# Mutating a nanobody against a Roseomonas sporulation related domain protein

The site on this target, a sporulation related domain protein from Roseomonas sp. TAS13, mixes glycine and alanine with larger nonpolar side chains and a few charges. A binder has to displace water from this uneven surface while compensating for any polar groups it buries. Every structure and effect described here was computed rather than measured.

Target sequence, possibly a single domain: MQLGALGSEEAAHTEWNRLKGRLGGLLADRRPMVVRFERPGMPTMWRLRTGGFSDAAAARSFCEAARAKGAPACAAIGG

Starting nanobody: QVQLQESGGGLVQAGGSLRLSCAASGNIGISFGDGWYRQAPGKEREFVAAILHLGTTYYADSVKGRFTISRDNAKNTVYLQMNSLKPEDTAVYYCASDLFRYWGQGTQVTVSS

Numbering is sequential along each chain, not by an antibody scheme. All mutations were in the nanobody, and each mutant was built from the current lead, initially the starting design.

## L52W and D98W

The predicted affinity of the L52W/D98W mutant came out far behind that of the starting design. In CDR2, L52 had rested against target L6, while D98 in CDR3 had no stable partner. The mutant could not be placed reliably, so crowding by tryptophan was only a possible cause.

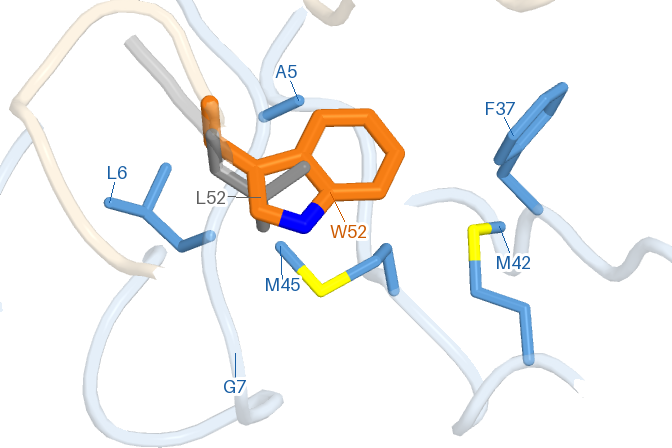
L52W near target A5, L6 and M45, with the old side chain gray, the new one orange and target residues blue. In every panel, a dashed line is a polar contact in that particular model; the text counts only contacts that most of the models share.

## G33A and L54S

When G33A and L54S were introduced, predicted binding weakened. G33 in CDR1 had no lasting contact, but L54 in CDR2 had leaned on target E15. Serine may have offered too little surface there, although the mutant's placement was uncertain.

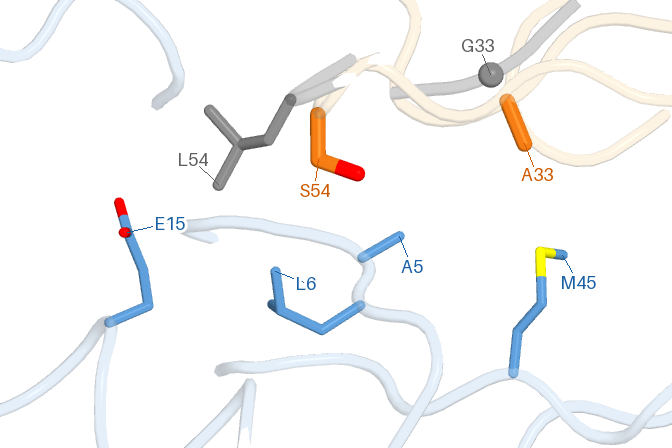
L54S and G33A with target A5, L6, E15 and M45.

## I28T, A50Y and Y58A

Relative to the current lead, I28T, A50Y and Y58A strengthened the predicted association, and all three were carried forward. In CDR2, A50 had touched only target M42. Y50 also reached M45 and hydrogen-bonded to the backbone of target P43 and T44. A58 kept the contact with target P43 but gave up M42, perhaps making room for the new ring. Position 28 in CDR1 had no stable contact before or after. Elsewhere, binder F47, L52 and L99 gained target P43, A5 and M45, respectively.

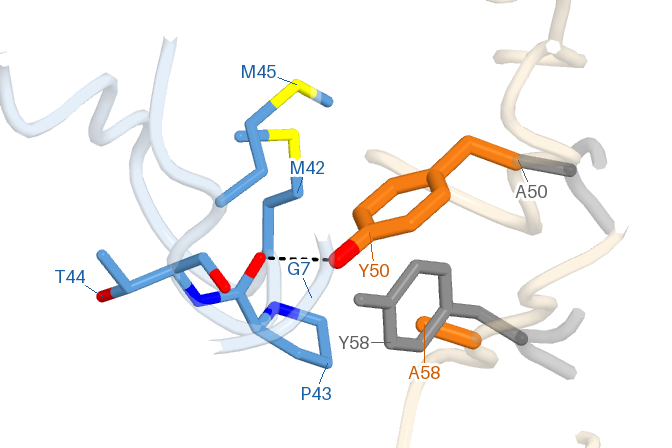
A50Y and Y58A beside target M42, P43, T44 and M45.

## L52M and H53F

The L52M/H53F mutant fell far behind the current lead in modelled affinity. L52 had covered target A5, L6 and M45, while H53 lay against G4 and A5 and hydrogen-bonded to the A5 backbone. A phenylalanine side chain cannot form such a bond, which may have mattered, but no dependable arrangement emerged.

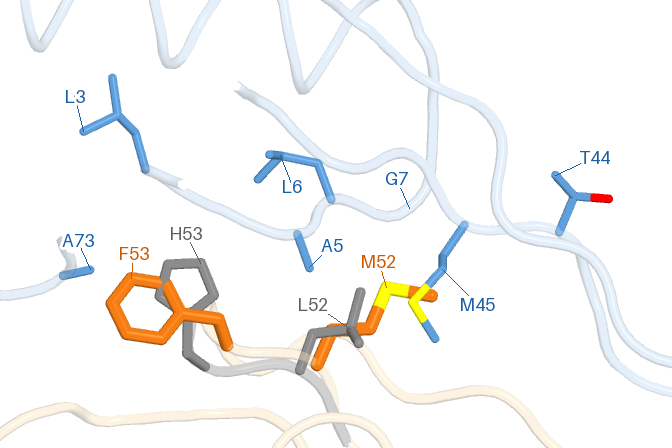
H53F and L52M, laid onto the earlier pose, near target A5, L6 and M45.

## L54N and L99T

With L54N and L99T, binding was predicted to weaken sharply. L54 had contacted target E15, and L99 in CDR3 had nestled among target A5, F37, M45 and R47. The new geometry was unresolved, but both replacements were more polar and plausibly covered these surfaces less well.

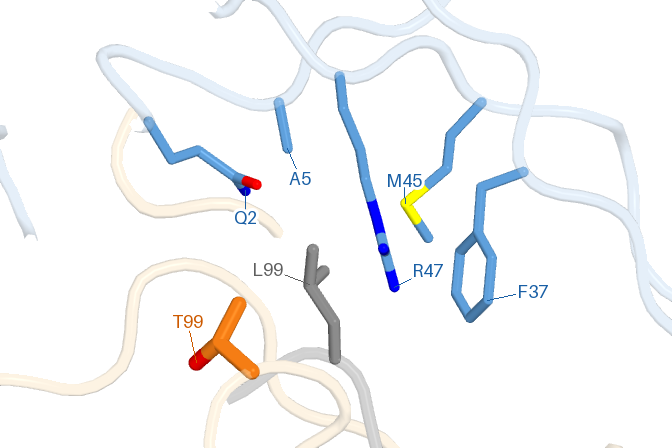
L99T, laid onto the earlier pose, among target A5, F37, M45 and R47.

## F32Y and Y50H

F32Y and Y50H greatly weakened the computed association. F32 in CDR1 had spanned target Q2 to G4 and A73 to A75, where an added hydroxyl might fit poorly. Histidine may also have lacked the reach of Y50 toward the target backbone. The model was too uncertain to distinguish these explanations.

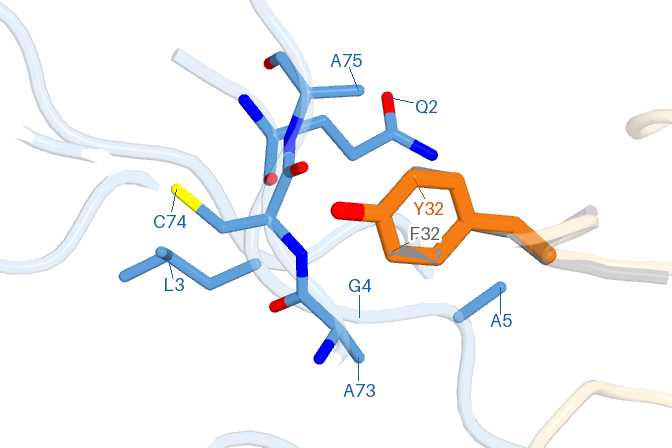
F32Y, laid onto the earlier pose, with target Q2 to A5 and A73 to A75.

## Y50A and T56S

Predicted affinity for the Y50A/T56S mutant lay far below that of the current lead, and its orientation was unclear. T56 in CDR2 had only grazed target G7. With position 58 already alanine, removing Y50 probably left target M42 and M45 poorly covered.

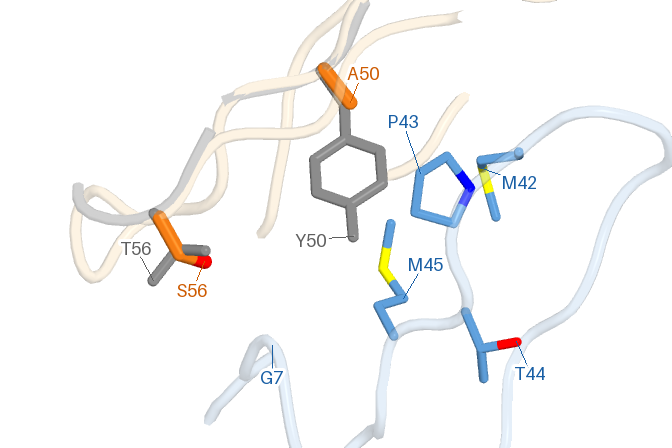
Y50A and T56S, laid onto the earlier pose, near target G7 and M42 to M45.

## F32I, Y50R and L54E

Introducing F32I, Y50R and L54E caused a large loss of predicted binding, with no trustworthy placement. The mutations removed the broad ring contact of F32, brought a charge toward the target methionines and put an acid where L54 had met target E15. Any of these could have been costly.

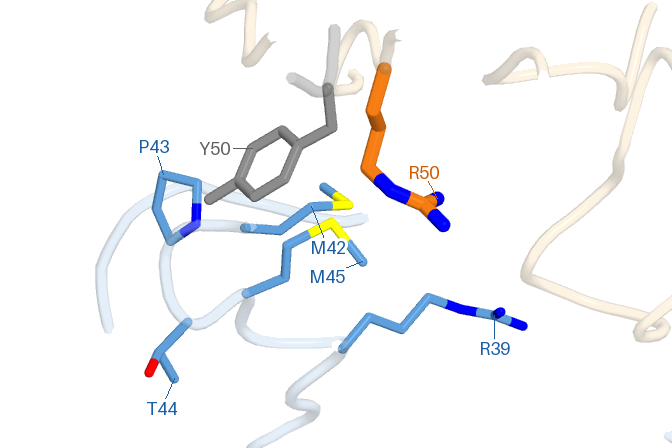
Y50R near target R39, M42, P43 and M45.

## Y50F and L52F

Against the current lead, Y50F and L52F markedly weakened the modelled association. F50 touched target P43 and M45 but lost M42 and both backbone hydrogen bonds. F52 retained target A5, L6 and M45 and added G7. Wider contact at position 52 therefore did not guarantee a better overall fit.

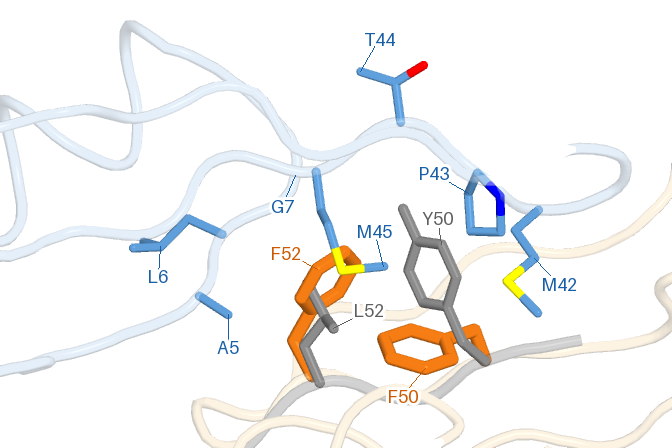
L52F and Y50F with target A5 to G7 and M42 to M45.

## Y50F, L52V and F100Y

The Y50F/L52V/F100Y mutant trailed far behind in computed affinity and could not be positioned reliably. It lacked the Y50 hydroxyl and shortened the side chain facing target A5, L6 and M45. It also added a hydroxyl to CDR3 residue F100, which had lain against target F37, R39 and M42. The individual effects could not be separated.

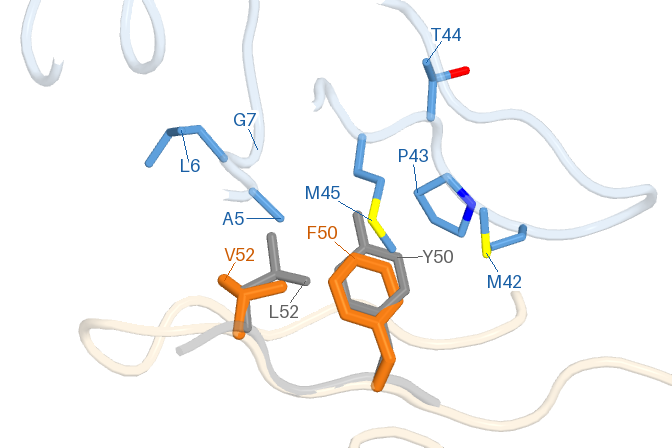
Y50F and L52V, laid onto the earlier pose, near target A5, L6, M42 and M45.

## I30M, L54F and F100R

Once I30M, L54F and F100R were introduced, expected binding dropped steeply. I30 in CDR1 had touched target A73, and L54 had touched target E15. Arginine in place of F100 might have been repelled by target R39, though no credible complex was available to show this.

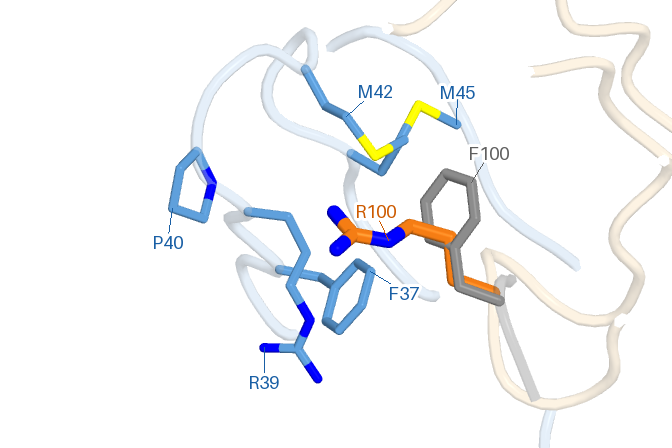
F100R beside target F37, R39 and M42.

## L52K and L99R

L52K and L99R severely weakened the predicted association and left the geometry undetermined. Both leucines had contacted target A5 and M45. Charges there would probably be costly to strip of water, and R99 may have approached the like charge of target R47.

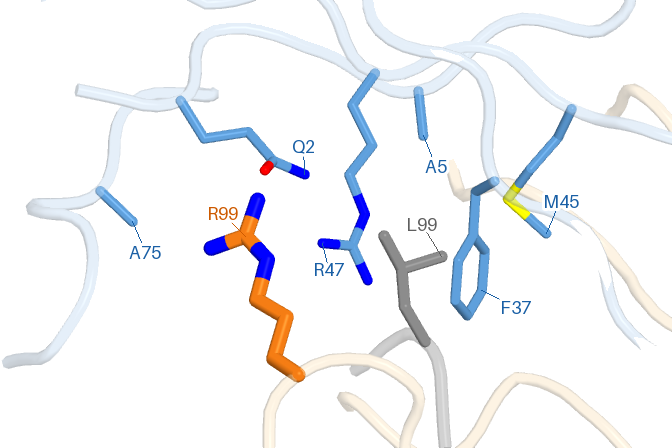
L99R, laid onto the earlier pose, among target A5, F37, M45 and R47.

## L54T, F100R and R101A

The modelled affinity of the L54T/F100R/R101A mutant came out far behind, without a well-defined complex. R101 in CDR3 had no regular partner. Suspicion thus fell on the shorter side chain near target E15 and the loss of the ring beside target F37 and M42.

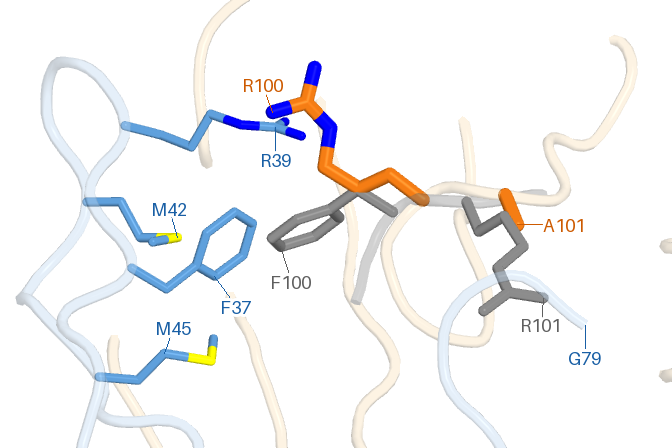
F100R and R101A, laid onto the earlier pose, near target F37, R39 and M42.

## L54I and F100N

With L54I and F100N in place, predicted binding weakened greatly. I54 moved from target E15 to L6 and P72, and N100 retained only target M42. Binder Y50 gained target P43 and H53 gained A73, but Y50 lost M42, and framework F47 lost G41 and M42. Thinner coverage around target F37 and M42 may have outweighed the gains.

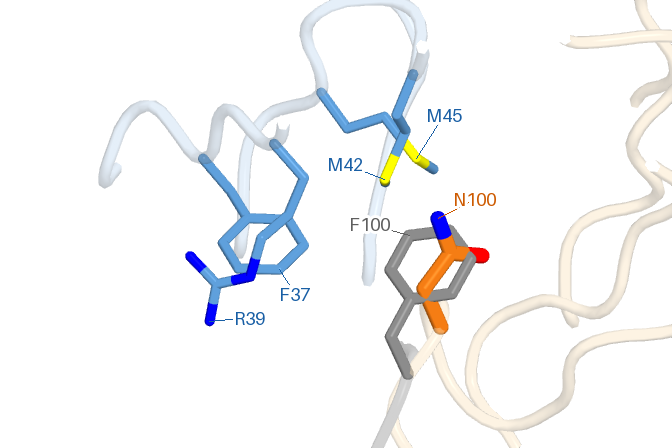
F100N with target F37, R39, M42 and M45.

## Y50I and T56Y

Relative to the current lead, Y50I and T56Y strengthened the computed association, and both were carried forward. I50 kept only target M42, giving up M45 and both hydrogen bonds. Y56 lay against target G7 and M45, where threonine had merely brushed G7. Binder F47 lost target P43, and L99 lost M45. The two new side chains apparently divided the methionines between them, making the Y50 hydrogen bonds dispensable.

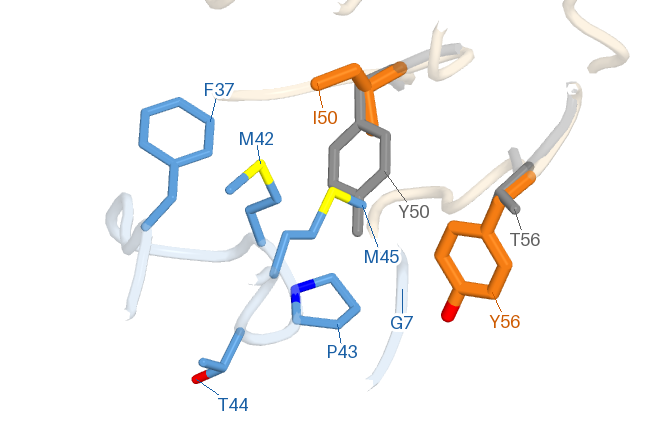
Y50I and T56Y beside target G7, M42 and M45.

## I50V and L99D

The I50V/L99D mutant fell far short of the current lead in predicted affinity. V50 lost target M42 and only skimmed M45. D99 left target A5 and F37 for a marginal contact with R47. Binder F32 gained target A5 and F47 regained P43, but these seemed poor compensation for the lost nonpolar contacts.

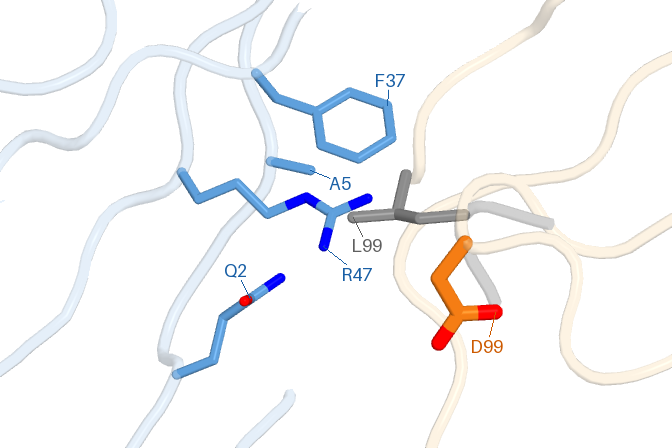
L99D near target A5, F37 and R47.

## I50A and Y56D

When I50A and Y56D were introduced, modelled binding weakened sharply. A50 lost target M42 and scarcely reached M45. D56 hydrogen-bonded to the target G7 backbone but no longer covered M45. That bond apparently could not offset reduced burial of both methionines.

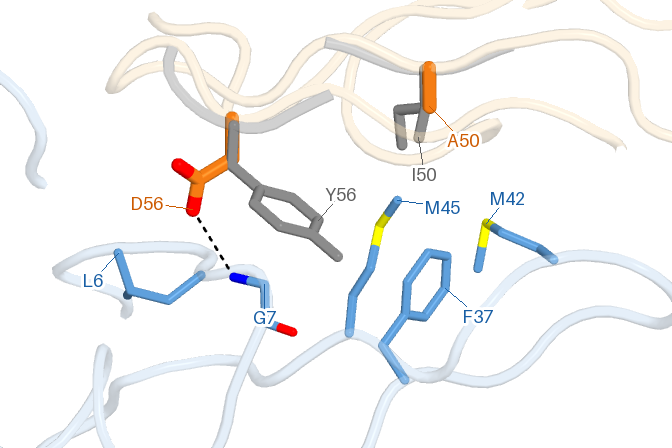
Y56D and I50A with target G7, M42 and M45.

## L52A and Y56L

L52A and Y56L greatly weakened the predicted association. A52 made only glancing contact with target A5 and M45, as did L56 with target L6, G7 and M45. Binder H53 lost its hydrogen bond to target A5, and L54 lost E15, suggesting that the larger side chains had helped seat CDR2.

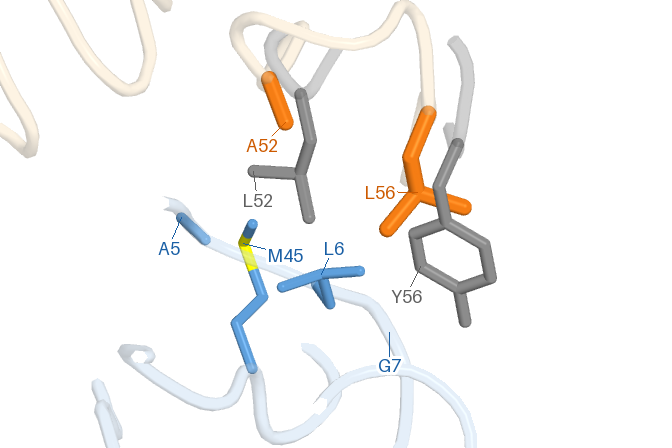
L52A and Y56L near target A5, L6, G7 and M45.

## I30L and L54W

The computed affinity of the I30L/L54W mutant came out far behind. L30 still touched target A73, and W54 added target L6 to its E15 contact. However, binder H53 lost target G4 and A5, including the hydrogen bond. The bulky tryptophan may have displaced its neighbor.

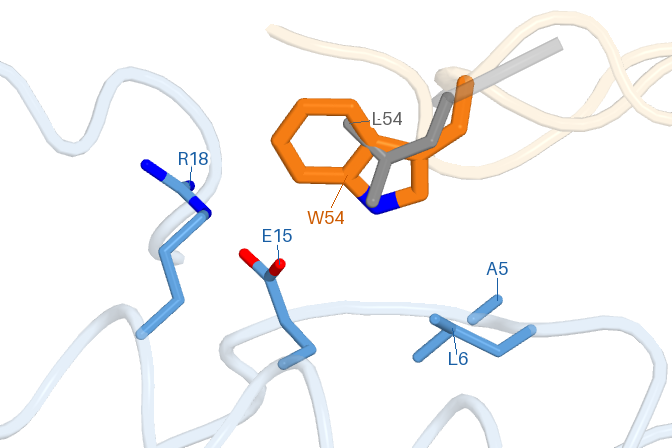
L54W beside target A5, L6, E15 and R18.

## The resulting design

The best design carried I28T, A50I, T56Y and Y58A relative to the start. Its predicted binding was far stronger, and its interface was modelled with confidence.

Final sequence: QVQLQESGGGLVQAGGSLRLSCAASGNTGISFGDGWYRQAPGKEREFVAIILHLGYTAYADSVKGRFTISRDNAKNTVYLQMNSLKPEDTAVYYCASDLFRYWGQGTQVTVSS

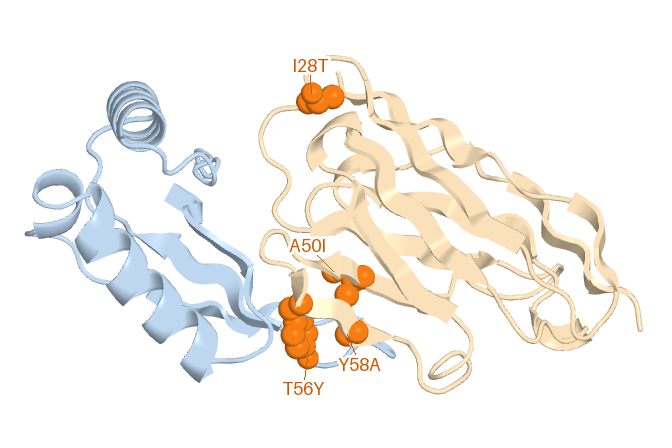
The final complex, with the target pale blue, the binder pale orange and the side chains that differ from the start as orange spheres.

## What the target favored

Because no mutation was tested alone, the preferences at individual positions are inferences. The predictions favored close nonpolar coverage of both target methionines, with binder F47 and I50 on M42, and L52 and the aromatic Y56 on M45. A small A58 sufficed beside target P43.

They also favored keeping F32 across target Q2 to G4 and A73 to A75, with I30 beside A73, and keeping the hydrophobic L99 and F100 against target F37. The polar anchor was H53, hydrogen-bonded to the target A5 backbone, and its neighbor L54 rested against target E15.

The predictions argued against charged or small polar side chains at these nonpolar contacts, against shrinking I50, L52 or Y56, and against large rings at positions 52 and 54. Overall, they favored well-fitted hydrophobic side chains over added bulk or extra hydrogen bonds.